# Fitting an antibody Fv to a TrfB repressor domain

The starting design is an antibody Fv modelled against a TrfB transcriptional repressor protein domain-containing protein from Pseudomonas aeruginosa.

Starting design: VH: QVQLVQSGAEVKKPGASVKVSCKASGYTFTSYGIHWVRQAPGQGLEWMGTIFPLIGRTNYAQKFQGRVSMTRDTSTSTVYMELSSLRYEDTAVYYCARENVIDSSSSGDYSLVYLDYWGQGTLVTVSS VL: QSVLTQPASVSGSPGQSITISCTGTSSDIRGFGYISWYQQHPGKAPKLMIYEVSKRASGVSSRFSGSKSGNTASLTISGLQAEDEADYYCFSNINNTSVVFGGGTKLTVL

Target: MTEEQFSALAELMRLRGGPGQDAARLVLVNGLKPTEAARQTGITPQAVNKTLSSCRRGIELAKRVFT

The two are predicted to dock like this:
Amino acid sequence: MTEEQFSALAELMRLRGGPGQDAARLVLVNGLKPTEAARQTGITPQAVNKTLSSCRRGIELAKRVFT
Amino acid sequence: QVQLVQSGAEVKKPGASVKVSCKASGYTFTSYGIHWVRQAPGQGLEWMGTIFPLIGRTNYAQKFQGRVSMTRDTSTSTVYMELSSLRYEDTAVYYCARENVIDSSSSGDYSLVYLDYWGQGTLVTVSS
Amino acid sequence: QSVLTQPASVSGSPGQSITISCTGTSSDIRGFGYISWYQQHPGKAPKLMIYEVSKRASGVSSRFSGSKSGNTASLTISGLQAEDEADYYCFSNINNTSVVFGGGTKLTVL
Repeated sequence: MTEEQFSALAELMRLRGGPGQDAARLVLVNGLKPTEAARQTGITPQAVNKTLSSCRRGIELAKRVFT
Repeated sequence: QVQLVQSGAEVKKPGASVKVSCKASGYTFTSYGIHWVRQAPGQGLEWMGTIFPLIGRTNYAQKFQGRVSMTRDTSTSTVYMELSSLRYEDTAVYYCARENVIDSSSSGDYSLVYLDYWGQGTLVTVSS
Repeated sequence: QSVLTQPASVSGSPGQSITISCTGTSSDIRGFGYISWYQQHPGKAPKLMIYEVSKRASGVSSRFSGSKSGNTASLTISGLQAEDEADYYCFSNINNTSVVFGGGTKLTVL
């Protein structure tokens, strides 16, 4: 996704910034693997995957709103 | 065509500081950590620390805590290592190296790494 | 304190096989399952040879192989050649923030 799309998703999801949001952006915008994003941001791969699951859930719900 | 190009050799006096640069090209700069590793004459490789260019997060080896500072400039794709309060034993070749993350380590509590591309090295001589 | 112990030197004749060992000196080495190996010729930067214990880096000869048993990783060079004369380092994570090199092994080809 684009940086603009990620910013909109983060606002919708009420993400408050920090290493979890940075890691999700690295995966969703920059195409990093969750382990790479975890390394960059200093959080566990498990914490990265939790944030990604929330983001993907948010995207799925948003798609249903517009169909 | 990943390339890490370091600044030139330096001669410093005891008590001074030195700042070595490492300019990255051929890849997305913010996607990979950069390590600094030094090697004193006739000695082995010694890890100094890592910088993660996205937010500038750093991890330093305990030996260098308080004397080392690693920074980056994302607009020029360059990392910097500054070592202060130089001593004679700080005479060494200083390398930057790009880390890559081992994907198969994702089941552990933290990510594991290796160093896939290295700069050419920068000789720093501390002499009175 | 060295976390990874390597022999100071090894030697072999052209055409022989040699093995360089890398032993974890503490049971708390978390990354030991994913050792990497670096070759360094005099005056040159280190070069990645092996990662993830046994995977060869791009362009590395199949004469180089890696293995692990318990707390000991091994780099094996078959068909030894004069150009293999260099220093060799193993490398691992120690924890979530820190990494370490072995002390290095000087390979001499006689």

Binder residues carry HC for heavy chain or LC for light chain, and all others belong to the target. Numbering is sequential along each chain.

The Fv sits on a largely helical patch centred on Arg39 and Gln40. HC Glu99 forms a salt bridge with Arg39, while HC Phe52 lies against both residues. On the flanks, HC Leu54 meets Leu26 and HC Asp103 meets Lys33.

All structures and outcomes here come from predicting complexes and comparing their interfaces, not from measurement. Each trial alters the parent sequence, meaning the best design so far.

## CDR-H1 and CDR-H3

Trial 1. What happens with leucine in place of HC Gly33, in CDR-H1?

Prediction: The variant scores far below the parent sequence. Glycine makes no steady contact here, and with leucine the binder cannot be placed reliably. There may be little room for a side chain.

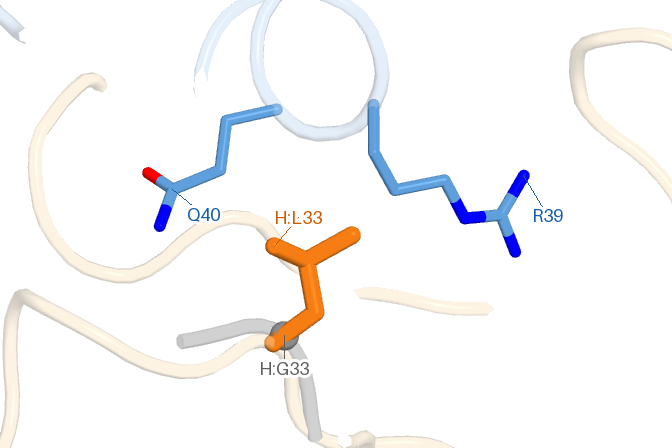
Leucine (new, orange) in place of HC Gly33 (old, gray), with target Arg39 and Gln40 in blue. Dashes in these pictures mark polar contacts in a single prediction; the text follows the consensus of the predictions, so the two can differ.

Trial 2. What about alanine in place of HC Gly33, with tyrosine in place of HC Asp103 and tryptophan in place of HC Val113 in CDR-H3?

Prediction: This scores below the parent sequence. HC Asp103 and HC Val113 rest against Lys33 and Arg39 respectively, but the variant yields no dependable pose for comparison. All three mutations add bulk, so crowding is plausible.

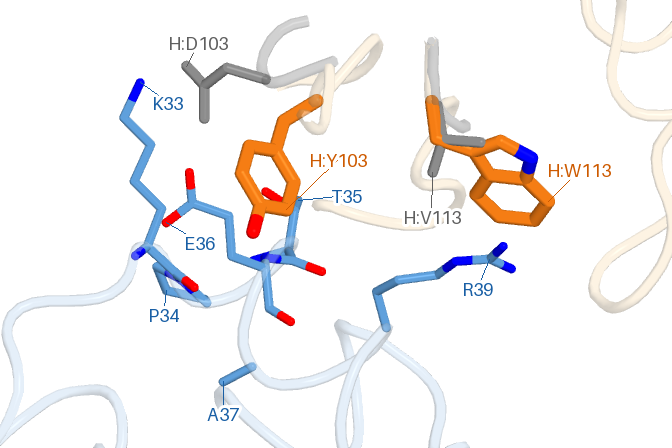
Tyrosine in place of HC Asp103 and tryptophan in place of HC Val113, overlaid on the earlier pose with target Lys33, Glu36 and Arg39.

Trial 3. How does glutamine in place of HC Asp103 fare alone?

Prediction: It scores above the parent sequence and is carried forward. Glutamine, longer and uncharged, still lies against Lys33, but the binder shifts. HC Ile55 gains Leu26 and Gln40, and HC Arg57 reaches Pro19. Hydrogen bonds from HC Thr30 to Gln40, and from HC Arg57 to the backbone of Arg39 and Gln40, are lost. The benefit may come from this new seating.

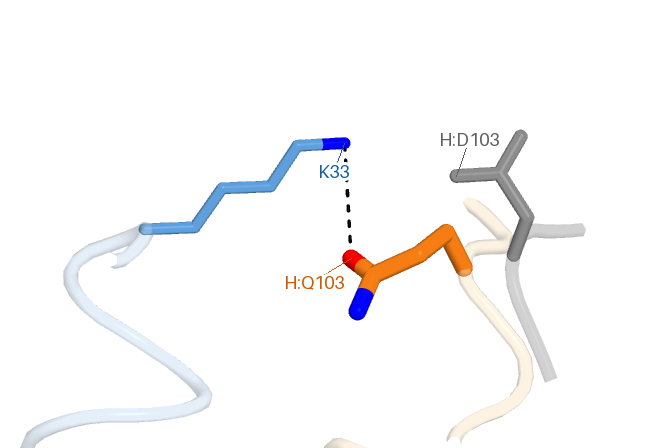
Glutamine in place of HC Asp103 beside target Lys33, with the old binder overlaid on the new pose.

## CDR-H2 and CDR-L3

Trial 4. What follows from valine in place of HC Phe52 in CDR-H2, serine in place of HC Asp109 in CDR-H3 and glutamine in place of LC Asn96 in CDR-L3?

Prediction: The design scores far below the parent sequence, and its placement is uncertain. In the parent, HC Phe52 covers Arg39 and Gln40, HC Asp109 grazes Thr35 and Pro45, and LC Asn96 touches Arg39 and hydrogen-bonds to the Ile43 backbone. Losing the broad aromatic ring could be costly, though no mutation is isolated.

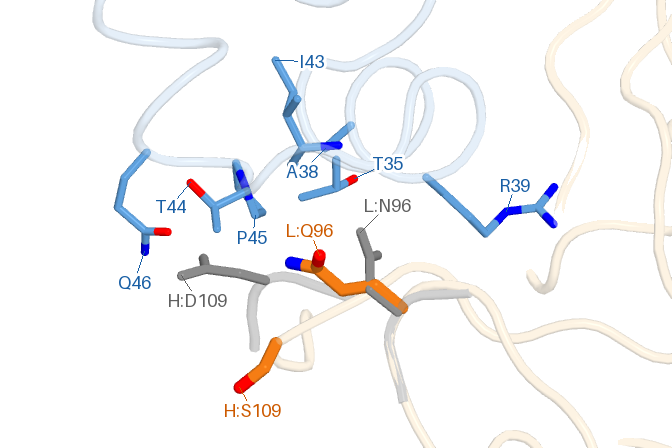
Glutamine in place of LC Asn96 and serine in place of HC Asp109, overlaid on the earlier pose with target Thr35, Arg39, Ile43 and Pro45.

Trial 5. How about tyrosine in place of HC Arg57 in CDR-H2, with glutamine in place of both HC Ser111 in CDR-H3 and LC Asn96?

Prediction: Together they score below the parent sequence. Tyrosine keeps Pro19 and Thr41 but trades the salt bridge with Asp22 for a hydrogen bond. HC Gln111 lies against Thr35 and Arg39 without serine's hydrogen bonds to Glu36. LC Gln96 gives up Ile43 and bonds to Arg39 through its own backbone. Any of these polar exchanges could be responsible.

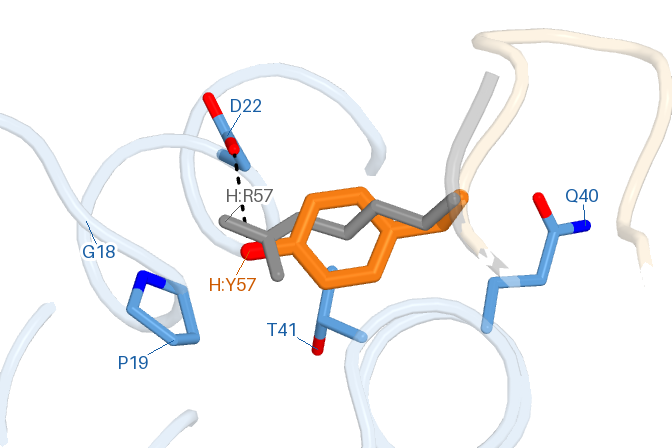
Tyrosine in place of HC Arg57, with target Pro19, Asp22 and Thr41.

Trial 6. What does isoleucine in place of HC Leu54, in CDR-H2, do?

Prediction: It scores below the parent sequence. Both isomers touch Leu26 and Asn30, but nearby HC Ile55 loses Gln40, HC Arg57 loses Pro19, and HC Asn59 loses a hydrogen bond to the Arg39 backbone. Branching closer to the main chain may unsettle this particular set of neighbours.

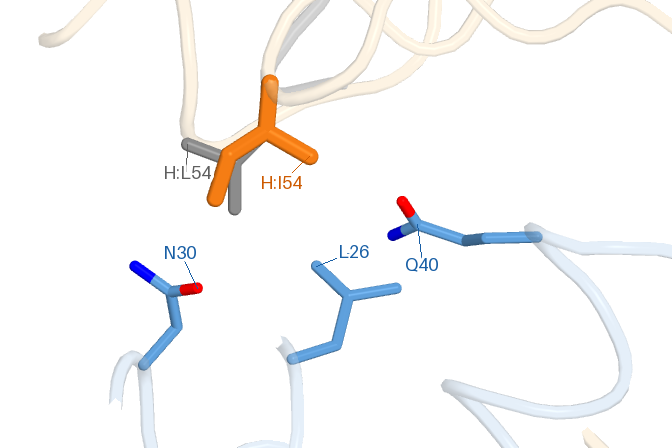
Isoleucine in place of HC Leu54, with target Leu26, Asn30 and Gln40.

Trial 7. And next door, threonine in place of HC Ile55?

Prediction: The result scores below the parent sequence. Isoleucine packs against Leu26 and Gln40, which the smaller, more polar threonine only brushes. The binder moves, bringing HC Val101 onto Thr35, Glu36 and Arg39, while HC Asn59 and HC Ser111 lose hydrogen bonds to the target backbone. In this setting, the new packing apparently does not repay the losses.

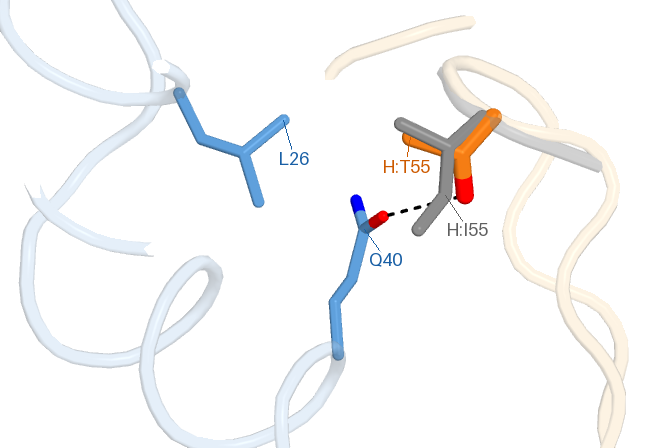
Threonine in place of HC Ile55 near target Leu26 and Gln40, with the old binder overlaid on the new pose.

Trial 8. What comes of threonine in place of HC Leu54, tyrosine in place of HC Val101 in CDR-H3 and valine in place of LC Asn96?

Prediction: This set scores far below the parent sequence, with no trustworthy pose. Threonine offers Leu26 less nonpolar surface, tyrosine adds bulk where HC Val101 skims Glu36 and Arg39, and valine's side chain cannot make asparagine's bond to Ile43. Each is only a possible cause.

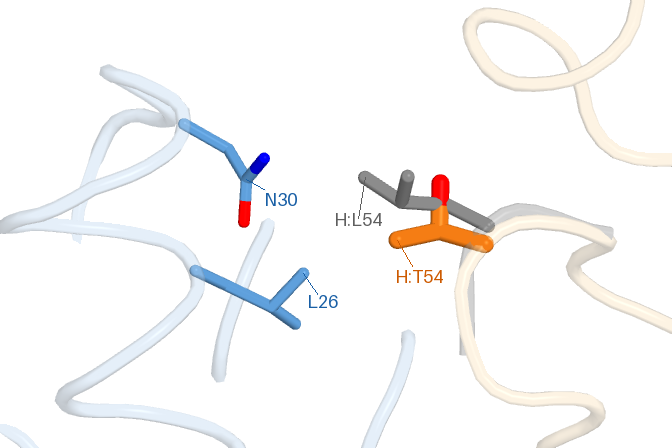
Threonine in place of HC Leu54, overlaid on the earlier pose with target Leu26 and Asn30.

Trial 9. How does tyrosine in place of HC Arg57 fare with alanine in place of HC Asp116 in CDR-H3 and leucine in place of LC Asn93 in CDR-L3?

Prediction: The combination scores above the parent sequence, and all three mutations are kept. The pose shifts. Arginine's contacts with Pro19 and Asp22 go, and tyrosine lies along Gln40, Thr41 and Gly42. LC Leu93 reaches Arg39, whereas asparagine had no steady partner. Neither residue at HC position 116 holds a contact.

Elsewhere, HC Gln103 gains Leu32 and a hydrogen bond to the Lys33 backbone, HC Ile55 moves from Leu26 to Asp22, and HC Leu54 draws back from Leu26 and Asn30. Fuller packing around Arg39 may explain the gain, but no single mutation can be credited.

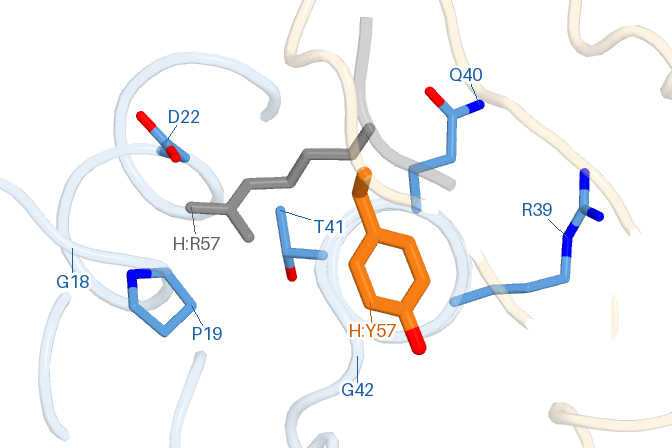
Tyrosine in place of HC Arg57, with target Pro19, Asp22, Gln40, Thr41 and Gly42.

## The loops around target Glu36 and Arg39

Trial 10. What happens with alanine in place of HC Tyr57, plus leucine in place of both HC Ser105 and HC Val113 in CDR-H3?

Prediction: The variant scores far below the parent sequence. Alanine retains only a faint touch on Gln40, and the leucines, like their predecessors, merely graze Lys33 and Arg39. CDR-H2 regains Leu26 and Asn30, but HC Gln103 loses Leu32 and LC Asn96 loses its hydrogen bond to the Thr35 backbone. The missing ring plausibly contributes, though it is not tested alone.

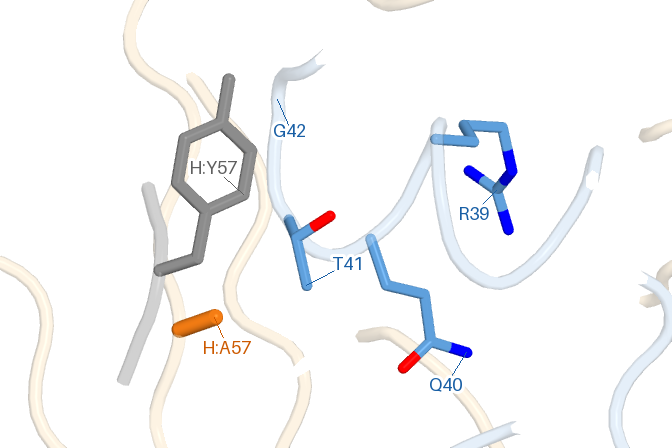
Alanine in place of HC Tyr57, with target Gln40, Thr41 and Gly42.

Trial 11. What about glutamate in place of HC Phe52, lysine in place of HC Ile55 and aspartate in place of HC Glu99 in CDR-H3?

Prediction: These score far below the parent sequence, leaving the pose unresolved. Charged groups replace the nonpolar side chains that meet Arg39, Gln40 and Asp22, and burying charge is generally costly. The shorter aspartate might also struggle to keep glutamate's salt bridge with Arg39.

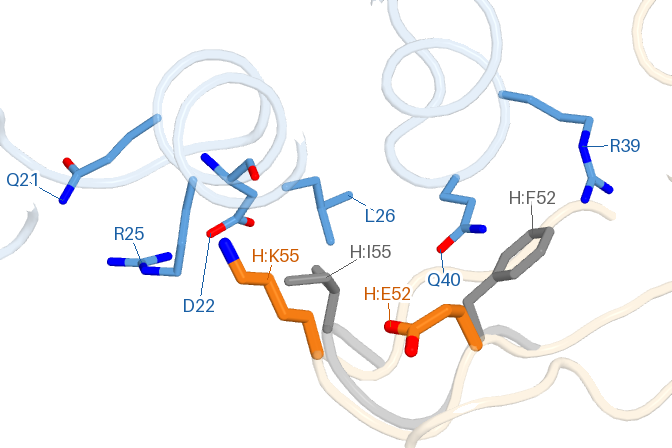
Glutamate in place of HC Phe52 and lysine in place of HC Ile55, overlaid on the earlier pose with target Asp22, Arg39 and Gln40.

Trial 12. How does tyrosine in place of HC Gln103 compare?

Prediction: It scores far below the parent sequence. Glutamine fits against Leu32, Lys33 and Glu36 and bonds to the Lys33 backbone. Tyrosine instead lands on Thr35, Glu36 and Arg39. As the binder shifts, HC Tyr57 loses Gln40 and LC Asn96 loses its bond to Thr35. A flexible amide seems to suit this edge better than a rigid ring.

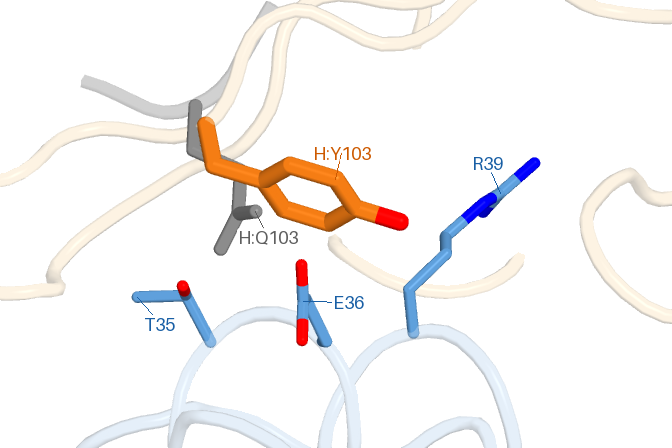
Tyrosine in place of HC Gln103 near target Thr35, Glu36 and Arg39, with the old binder overlaid on the new pose.

Trial 13. What results from histidine in place of HC Ser111, glutamine in place of HC Val113 and tryptophan in place of LC Leu93?

Prediction: The design scores far below the parent sequence. Serine's hydrogen bond to Glu36 disappears, as do leucine's packing and valine's light touch on Arg39. None of the replacements holds a contact. In the altered pose HC Tyr110 meets Glu36, but HC Gln103 loses much of its hold. The larger side chains may not fit together here.

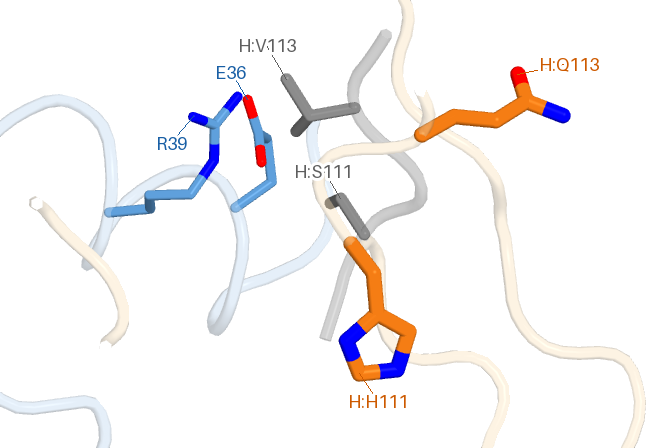
Histidine in place of HC Ser111 and glutamine in place of HC Val113, with target Glu36 and Arg39.

## The CDR-H2 and CDR-H3 flanks

Trial 14. What do serine in place of HC Phe52, glycine in place of HC Leu54 and glutamate in place of HC Ser111 do?

Prediction: They score far below the parent sequence, and no reliable pose emerges. The mutations remove the ring over Arg39 and Gln40, delete a side chain skimming Leu26 and Asn30, and put an acid where serine bonds to Glu36. Lost packing and charge repulsion are both plausible causes.

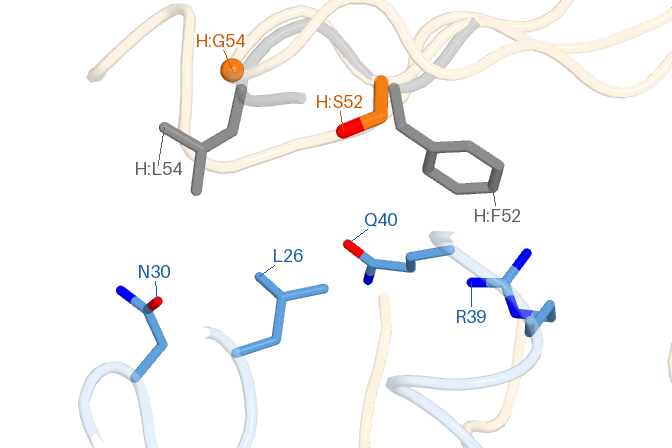
Serine in place of HC Phe52 and glycine in place of HC Leu54, overlaid on the earlier pose with target Leu26, Asn30, Arg39 and Gln40.

Trial 15. How about arginine in place of HC Tyr57, with valine in place of HC Ile102 and aspartate in place of HC Gln103 in CDR-H3?

Prediction: This variant scores far below the parent sequence. Of tyrosine's partners, arginine keeps only Thr41, and HC position 102 still has no steady contact. Aspartate forms a salt bridge with Lys33 but lacks glutamine's backbone bond and wider packing. LC Leu93 also loses Arg39, and LC Asn96 its bond to Thr35. The new charge pair apparently cannot compensate.

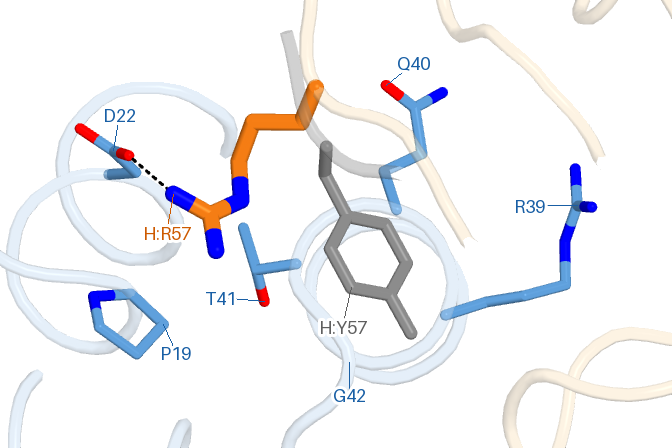
Arginine in place of HC Tyr57, with target Gln40, Thr41 and Gly42.

Trial 16. What happens with isoleucine in place of HC Leu54, threonine in place of HC Ile55 and aspartate in place of HC Gly56, all in CDR-H2?

Prediction: The trio scores above the parent sequence and is kept. HC Ile54 packs against Leu26, which leucine only grazes. HC Thr55 stays on Asp22 and adds a hydrogen bond to the Gln40 backbone, impossible for isoleucine's side chain. HC Asp56, like glycine, has no steady contact. The first two mutations each scored below an earlier parent sequence, so their value seems to depend on the shifted pose, on each other or on the aspartate.

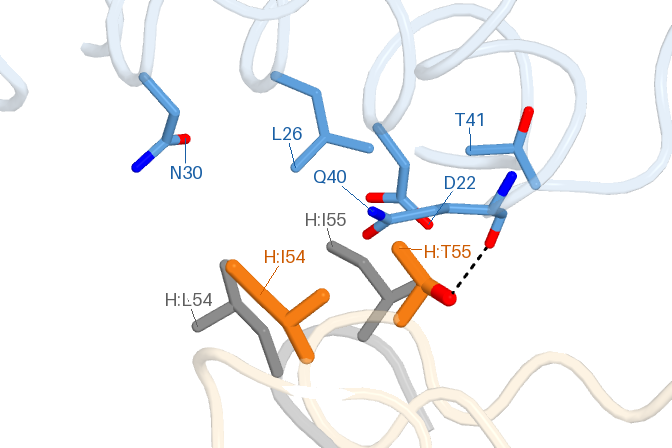
Threonine in place of HC Ile55 and isoleucine in place of HC Leu54, with target Asp22, Leu26 and Gln40.

## The whole interface

The design from trial 16 is the best overall. It scores far above the start, and its interface is predicted with confidence.

Final design: VH: QVQLVQSGAEVKKPGASVKVSCKASGYTFTSYGIHWVRQAPGQGLEWMGTIFPITDYTNYAQKFQGRVSMTRDTSTSTVYMELSSLRYEDTAVYYCARENVIQSSSSGDYSLVYLAYWGQGTLVTVSS VL: QSVLTQPASVSGSPGQSITISCTGTSSDIRGFGYISWYQQHPGKAPKLMIYEVSKRASGVSSRFSGSKSGNTASLTISGLQAEDEADYYCFSLINNTSVVFGGGTKLTVL

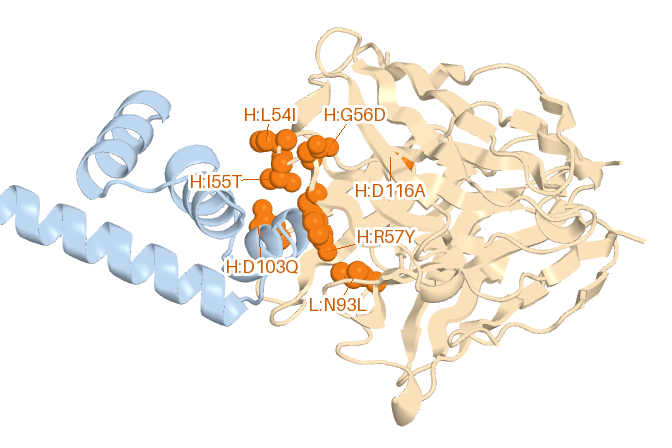
The final complex, with the target pale blue, the binder pale orange and side chains that differ from the start as orange spheres.

The predictions favor a binder that surrounds Arg39, with an aromatic ring at HC Phe52, an acid at HC Glu99 and a medium-sized nonpolar side chain at LC Leu93. Alongside, they favor the ring of HC Tyr57 across Gln40 to Gly42 and nonpolar HC Ile54 on Leu26. Neutral polar side chains bond to the target backbone: HC Gln103 at Lys33, HC Thr55 at Gln40 and LC Asn96 at Thr35. Small HC Ser111 bonds to Glu36. Glutamine at HC position 103 has the most direct support, while the rest are inferred from contacts and combined mutations.

The predictions disfavor leucine at HC position 33 and tyrosine or aspartate at HC position 103. They also go against combinations that strip the CDR-H2 rings or add bulk around Glu36 and Arg39. Preferences at HC positions 54 and 55 vary with context, so they are worth revisiting whenever the modelled pose moves.